# Designing a minibinder for a DUF732 protein

How do you bind a surface that mixes oily side chains with long, positively charged ones? The site on this target, a DUF732 domain-containing protein from Mycolicibacterium, sets valine, leucine and proline among arginine and lysine. A binder has to cover the nonpolar parts while leaving each charge either water or a partner.

Target sequence: MITRRLVQVVSSALVAGAAALGAGLTAAAPAWADVTPQDQQFLDVVKQLEVPVNSDEDAIKIGREVCQSMDAGRVEPVRTVRGLVTGLQNQGLDKGKAANLVRGAVATYCPQYGSLVGR

Starting binder sequence: DLEERFERIQIEMWNEWVENFDKDDEDADRLFERFWEKAQEFEEAFEEGDEEELEEILEEMEELLEEFLELLKDN

This is the structural model for those sequences.
Amino acid sequence: MITRRLVQVVSSALVAGAAALGAGLTAAAPAWADVTPQDQQFLDVVKQLEVPVNSDEDAIKIGREVCQSMDAGRVEPVRTVRGLVTGLQNQGLDKGKAANLVRGAVATYCPQYGSLVGR
Amino acid sequence: DLEERFERIQIEMWNEWVENFDKDDEDADRLFERFWEKAQEFEEAFEEGDEEELEEILEEMEELLEEFLELLKDN
């Protein structure tokens, strides 16, 4: 169920990206697109937590996907957060790192959910 | 200071929820959701500046945290 919702959210973002239109190029975000200040803030969180990631780009994607999931699951927000923490644990993070990564992603990319994660 | 209390209790709720994560208790998660709903009410009331309402909401949040912890103690 979450996987299908995540695909739909990603598809909606891709439609917005496609509506950017070929004019935006390419793949308007080629490999040389600058990392935003928000992205740098989140990368600092990832480094402080010592979360192993394959690349900065993968870390940023994880952080943004947390917020996409929160938006998709906002009618059951605690169940959604539990699924996010569990999903990160299944990828090898201990519970504390997983929970703190979710909190950092929310604080960085979707602070409207901050009161749920203690900030 | 009401805002400082609000911030502290949210941190405490999150930390306690994470500490008890593995119990996976549906009733505890329901209390956490009610806590979060009260936090949203606090934020809305904060813009209105009604200090008595803010204190009442905080007291309800404190009660929800206590119920949450009591429920998990029996688990």

All structures and outcomes here come from a structural model, so they are plausible predictions that no experiment has checked. The binder has 75 residues, and every residue mentioned with a higher number belongs to the target. Each step mutates the best design so far and is judged against it.

## Contacts from the first and second helices

Step 1. What happens on changing glutamine 10 to tyrosine and tryptophan 14 to isoleucine?

Prediction: The design is far less likely to bind, by the model. Trp14 lies against Val81, Ala99, Arg103 and Val117, whereas Ile14 reaches just Val117 and Gly118. Position 10 leaves Ser115 and Gly118 for Val78 and Leu116, hydrogen bonding to the latter's backbone. The binder sits differently, and neither mutation can be blamed alone.

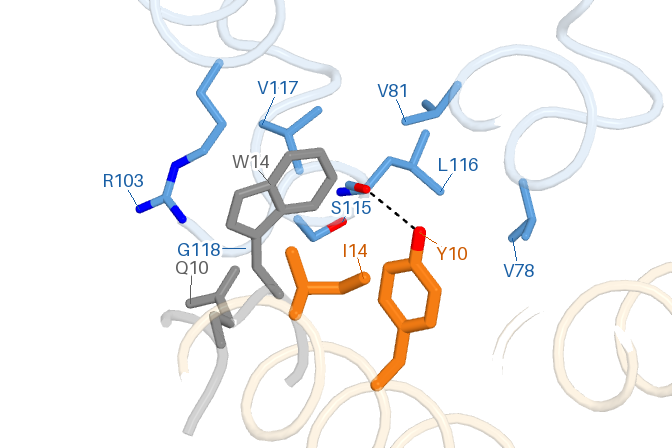
Gln10 to Tyr and Trp14 to Ile near Val81, Leu116 and Val117, with old side chains gray, new ones orange and target residues blue. In every panel, a dashed line is a polar contact in that particular model; a bond that most other predictions lack is treated as absent in the text.

Step 2. How about aspartate 29 to glutamate, in the second helix?

Prediction: A large predicted loss. Glu29 keeps the salt bridge to Arg82 but gives up the aspartate's contact with Val78. The charge is the same, which suggests that length matters here.

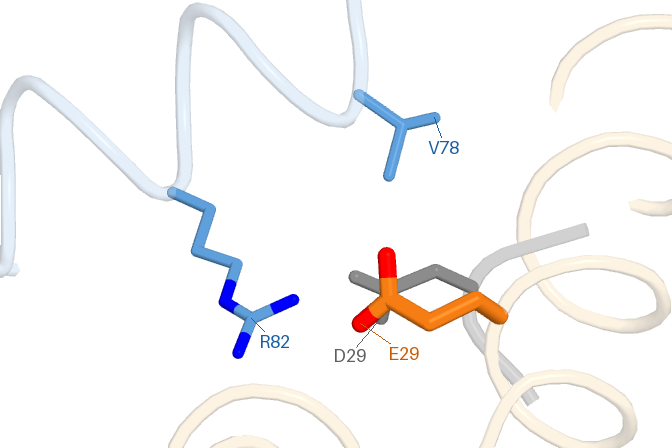
Asp29 to Glu, with target Val78 and Arg82.

Step 3. What does glutamine 10 to asparagine do?

Prediction: Predicted affinity is higher, and Asn10 is carried forward. The shorter amide stays against Ser115 and lets go of Gly118. Meanwhile, the binder's Trp14 picks up Gly118, Trp36 reaches Tyr113, and Glu43 hydrogen bonds to Ser115. A smaller side chain may let these neighbours settle closer.

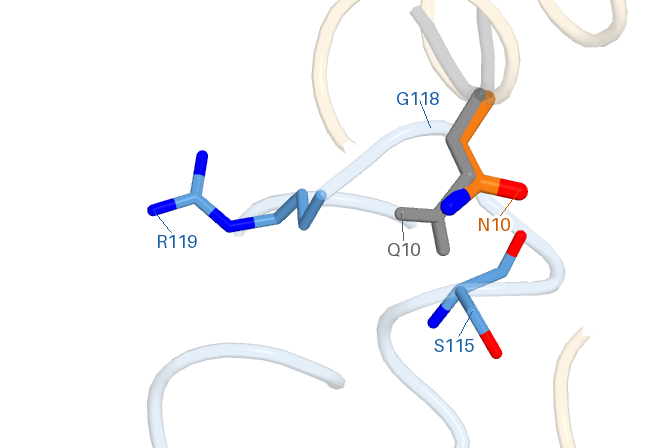
Gln10 to Asn, with target Ser115, Gly118 and Arg119.

Step 4. And glutamate 43 to isoleucine, in the second helix?

Prediction: This is predicted to diminish binding. Isoleucine's side chain cannot hydrogen bond to Ser115 and only grazes it. The binder's Gln40 takes over that bond, apparently without making up the difference.

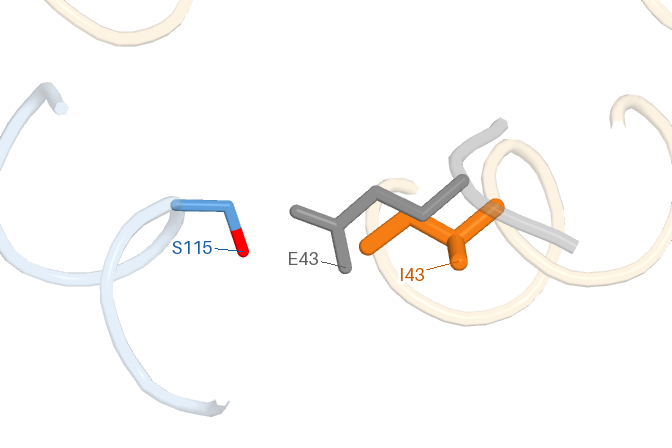
Glu43 to Ile, beside target Ser115.

Step 5. What comes of pairing isoleucine 11 to glutamate with tryptophan 36 to tyrosine?

Prediction: A predicted gain, and both mutations join the best design so far. On the first helix, Ile11 hardly reaches Gly118, while Glu11 forms a salt bridge with Arg103. On the second, Tyr36 still covers Pro77, Ser115 and Leu116, but loses Tyr113 and the hydrogen bond to Ser115. The binder's Asp24 also stops resting against Arg82. The new charge pair is a plausible benefit, though neither mutation is tested alone.

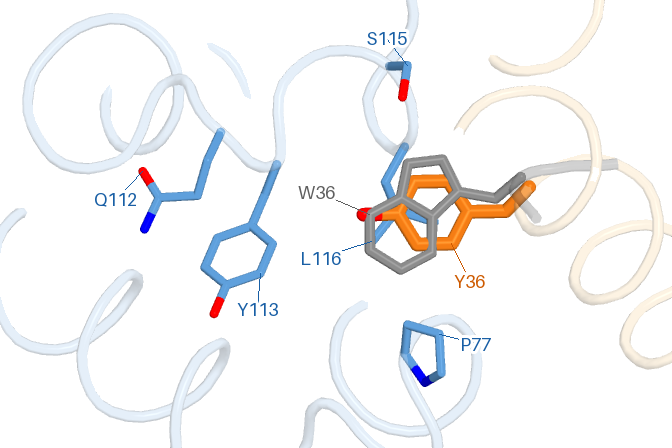
Trp36 to Tyr, with target Pro77, Tyr113, Ser115 and Leu116.

## The second helix over target Val78

Step 6. How does aspartate 29 to glutamate fare in this background?

Prediction: Predicted affinity is lower. Glu29 keeps Val78 this time, but trades Arg82 for packing and a salt bridge with Arg79. The backbone hydrogen bond from the binder's Glu19 to Lys95 also disappears. One arginine may not substitute for the other.

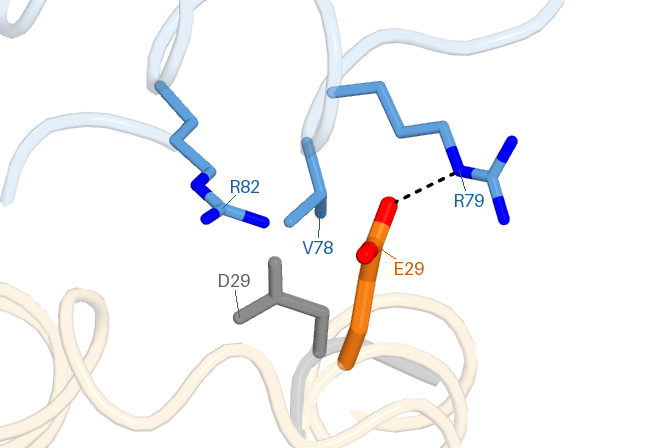
Asp29 to Glu, with target Val78, Arg79 and Arg82.

Step 7. What if aspartate 29 to glutamate comes with lysine 73 to arginine?

Prediction: The design is less likely to bind, by the model. Glu29 touches Val78 but has no salt bridge, and Glu19 again loses its bond to Lys95. Position 73, on the third helix, makes no lasting target contact with either side chain, so Glu29 seems the likelier cause.

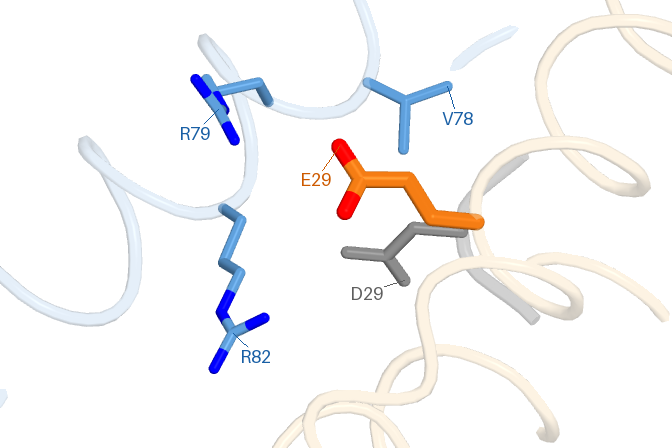
Asp29 to Glu, near target Val78, Arg79 and Arg82.

Step 8. What is the effect of phenylalanine 32 to leucine?

Prediction: Predicted affinity is much lower. The Phe32 ring spans Val78 and Leu116, while leucine reaches only Val78. The binder's Trp17 also loses Arg82. Leucine is hydrophobic too, but seems too small to cover the gap.

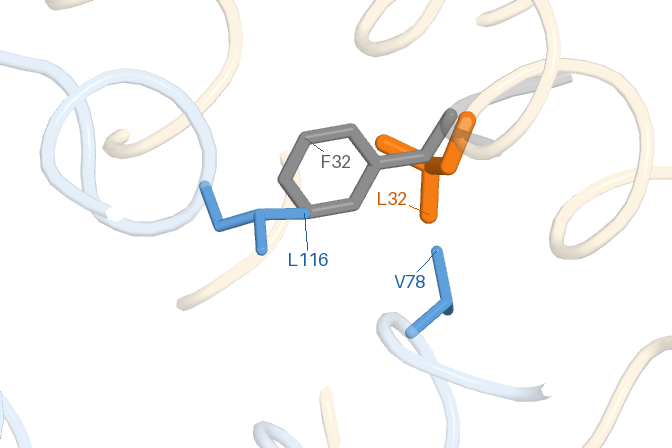
Phe32 to Leu, with target Val78 and Leu116.

Step 9. And phenylalanine 32 to isoleucine?

Prediction: A large predicted loss. Isoleucine likewise holds Val78 and misses Leu116. The binder shifts, separating Asn10 from Ser115, Trp17 from Arg82 and Phe21 from Lys95. Both replacements suggest that the ring's reach helps seat the wider interface.

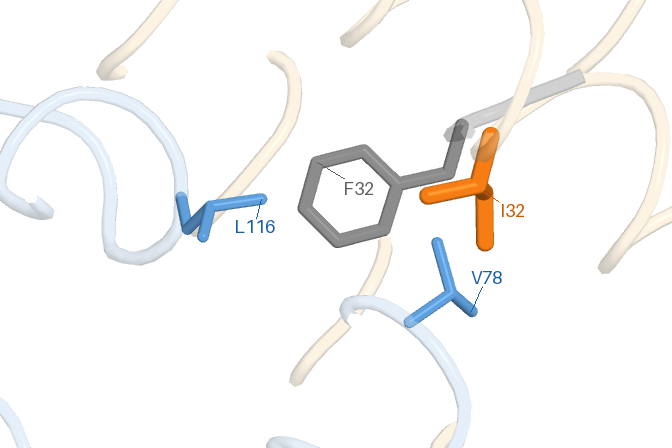
Phe32 to Ile, with target Val78 and Leu116.

## Around target Arg82

Step 10. What follows from phenylalanine 21 to valine, in the first helix?

Prediction: This is predicted to diminish binding sharply. Phe21 lies against Arg82, Val85 and Lys95, and its backbone hydrogen bonds to Arg82. Val21 offers only a backbone bond to Lys95. As the binder moves, Trp17 leaves Val78 and Val81 for Val85, and Asn10 swaps its packing on Ser115 for bonds to the target backbone. A broad ring probably suits the long carbon stems of arginine and lysine better than valine does.

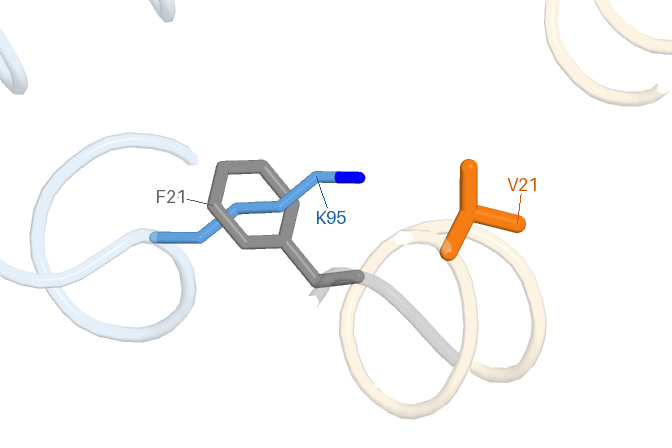
Phe21 to Val near target Lys95, with the old binder laid onto the new pose.

Step 11. How about asparagine 10 to threonine together with tryptophan 17 to methionine?

Prediction: By the model, binding is far less likely. In the best design so far, Asn10 touches Ser115 and Gly118 and hydrogen bonds to the Arg119 backbone, while Trp17, on the same helix, covers Val78, Val81 and Arg82. Both replacements merely skim the target, and the backbone bonds from Val18 and Glu19 to Lys95 vanish. New contacts, including a Glu19 salt bridge to Lys95, apparently cannot compensate.

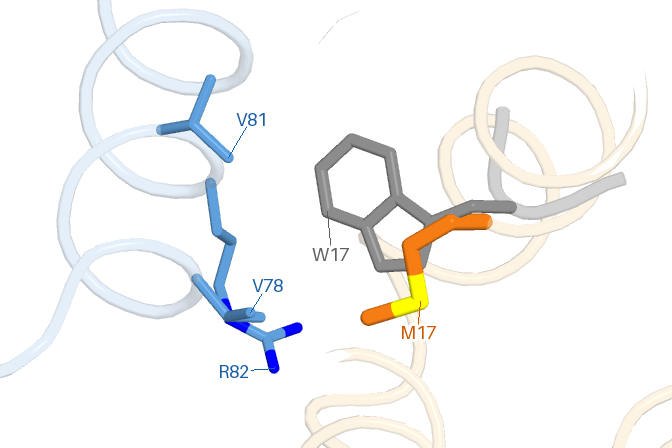
Trp17 to Met, with target Val78, Val81 and Arg82.

Step 12. What do tryptophan 17 to leucine and aspartate 24 to methionine do together?

Prediction: Predicted affinity is much lower. Leu17 only brushes Val78 and Val81, and neutral Met24, in the loop, cannot keep the aspartate's salt bridge to Arg82. Phe21 gains Val81 but loses Lys95 and its backbone bond to Arg82. Either mutation could contribute, since both remove a partner of that arginine.

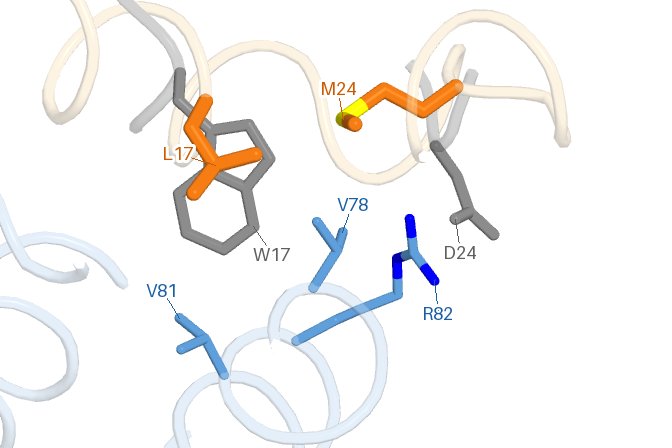
Trp17 to Leu and Asp24 to Met, with target Val78, Val81 and Arg82.

Step 13. What about aspartate 29 to alanine with glutamate 33 to serine?

Prediction: The pair brings a large predicted loss. Both second-helix acids rest against Val78, which their small replacements scarcely reach, and Ala29 cannot form a salt bridge with Arg82. Asp24 regains its packing against that arginine, but the lost coverage and charge probably outweigh it.

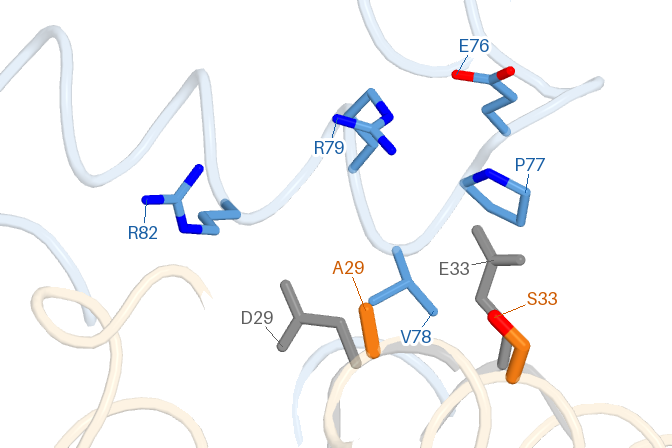
Asp29 to Ala and Glu33 to Ser, with target Pro77, Val78 and Arg82.

Step 14. How does aspartate 24 to methionine combine with aspartate 29 to glutamate?

Prediction: The combination is predicted to diminish binding. Met24 makes no consistent contact, and Glu29 keeps Val78 while turning to Arg79, so neither position pairs with Arg82. The setback is broadly like that of Glu29 alone in step 6, hinting that Asp24 plays a supporting role.

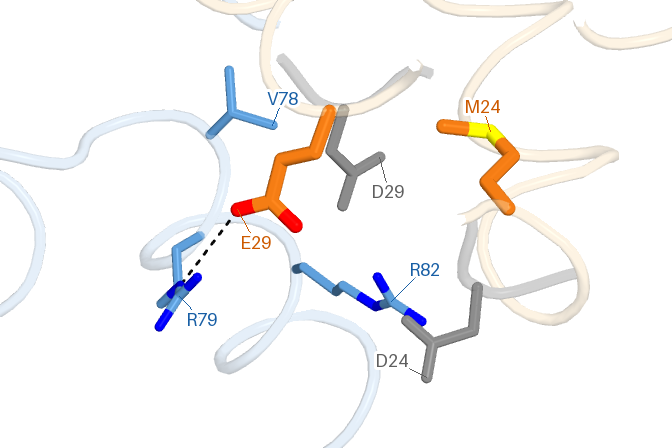
Asp24 to Met and Asp29 to Glu, with target Val78, Arg79 and Arg82.

## Along target Val78 and Val81

Step 15. What does tryptophan 17 to leucine do by itself?

Prediction: The design is far less likely to bind, by the model. Leu17 retains Val78 but loses Val81 and Arg82, and the salt bridge from Asp24 to Arg82 breaks. This mutation alone is thus enough for a loss of the kind seen in step 12. Tryptophan's large indole ring may both cover the valines and hold the arginine in position.

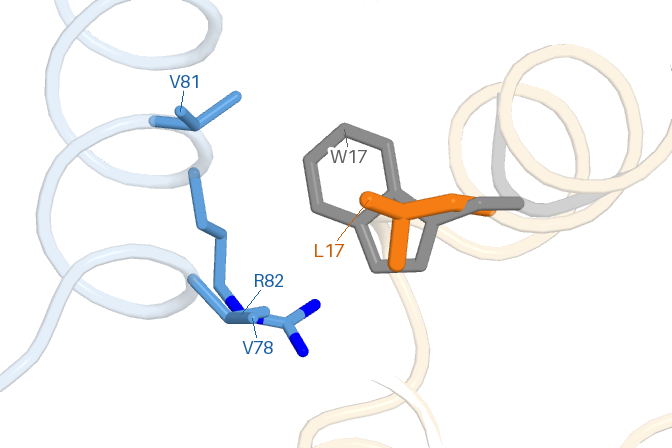
Trp17 to Leu, with target Val78, Val81 and Arg82.

Step 16. What happens with glutamate 33 to leucine?

Prediction: Predicted affinity is essentially unchanged, and Glu33 stays. Leu33 keeps Val78 and adds Pro77, while Trp17 loses its contact with Val78. These changes may cancel, and a negative charge seems dispensable here.

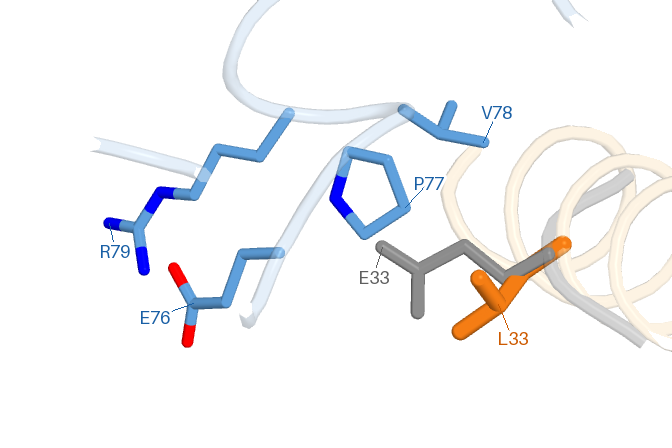
Glu33 to Leu, with target Glu76, Pro77, Val78 and Arg79.

Step 17. How does tryptophan 14 to methionine fare, on the first helix?

Prediction: A large predicted loss. Trp14 nestles among Val81, Ala99, Arg103, Val117 and Gly118. With slender, flexible methionine there, the model cannot place the binder reliably, so there are no new contacts to interpret.

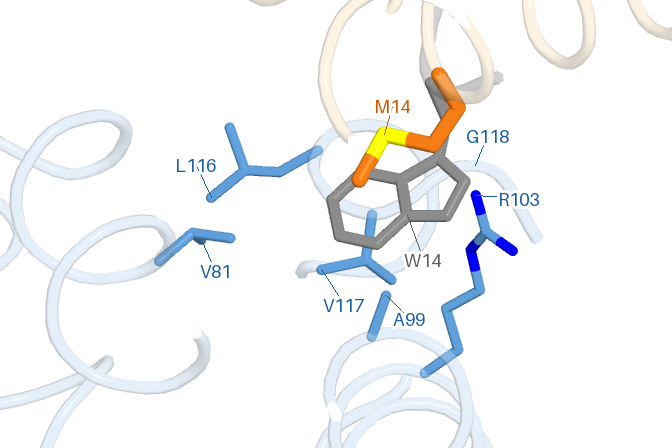
Trp14 to Met, with target Val81, Ala99, Arg103 and Val117.

Step 18. What about tryptophan 14 to phenylalanine alongside glutamate 33 to arginine?

Prediction: Together they are predicted to diminish binding greatly. Phe14 keeps Ala99, Arg103, Val117 and Gly118 but misses Val81, while Arg33 holds Val78 and adds Pro77. Elsewhere, Phe21 loses Lys95 and Asp24 loses its salt bridge to Arg82. This step cannot separate the two mutations.

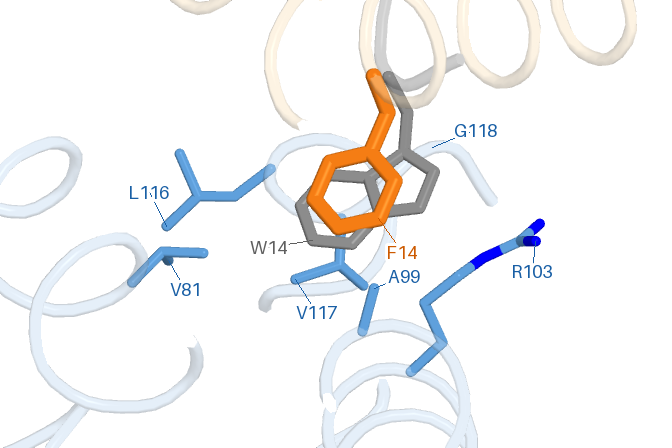
Trp14 to Phe, with target Val81, Ala99, Arg103 and Val117.

Step 19. And tryptophan 14 to phenylalanine on its own?

Prediction: Predicted affinity is much lower, even without Arg33. Phe14 again keeps the tryptophan's contacts except Val81. Being aromatic appears insufficient, and the position probably needs the full reach of the indole.

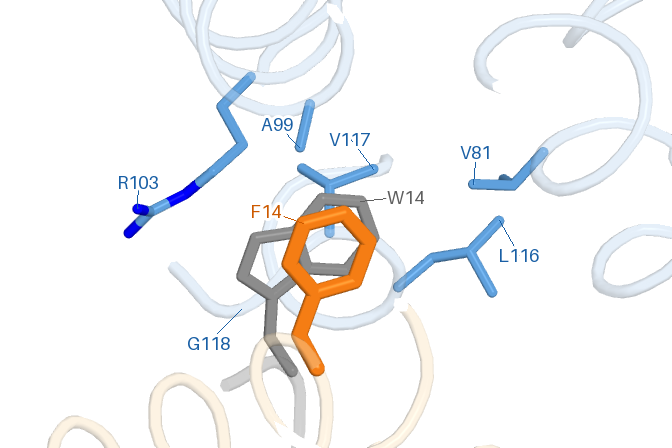
Trp14 to Phe, near target Val81, Arg103, Val117 and Gly118.

## The whole interface

The best design overall comes from step 5. It carries glutamine 10 to asparagine, isoleucine 11 to glutamate and tryptophan 36 to tyrosine. By the model, it is far more likely to bind than the starting design, and its interface is predicted with confidence.

Final binder sequence: DLEERFERINEEMWNEWVENFDKDDEDADRLFERFYEKAQEFEEAFEEGDEEELEEILEEMEELLEEFLELLKDN

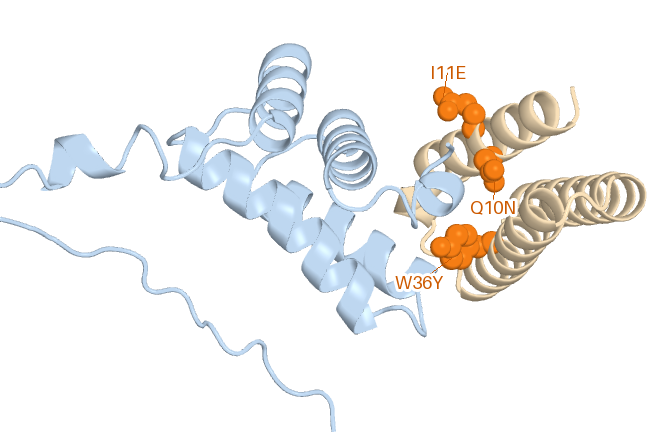
The final complex, with the target pale blue, the binder pale orange and side chains that differ from the start as orange spheres.

The predictions favor a core of large aromatic side chains on the binder: Trp14 reaching from Val81 to Val117, Trp17 over Val78, Val81 and Arg82, Phe21 against Arg82, Val85 and Lys95, and Phe32 spanning Val78 and Leu116. Every design that shrinks one of these shows a large predicted loss, even though the replacements are hydrophobic.

Around that core, they favor acids facing the target's positive charges. The clearest case is the short Asp29, which touches Val78 while pairing with Arg82, a combination neither glutamate nor alanine achieves. Asp24 also pairs with Arg82, Asp22 with Lys95 and Glu11 with Arg103, though their separate contributions are untested. Near Ser115, the favored design has a small amide at position 10, tyrosine at 36 and polar glutamate at 43, while position 33, over Val78, accepts glutamate or leucine. The changes to avoid, by the model, are trimming the core rings, lengthening Asp29 and putting isoleucine at position 43.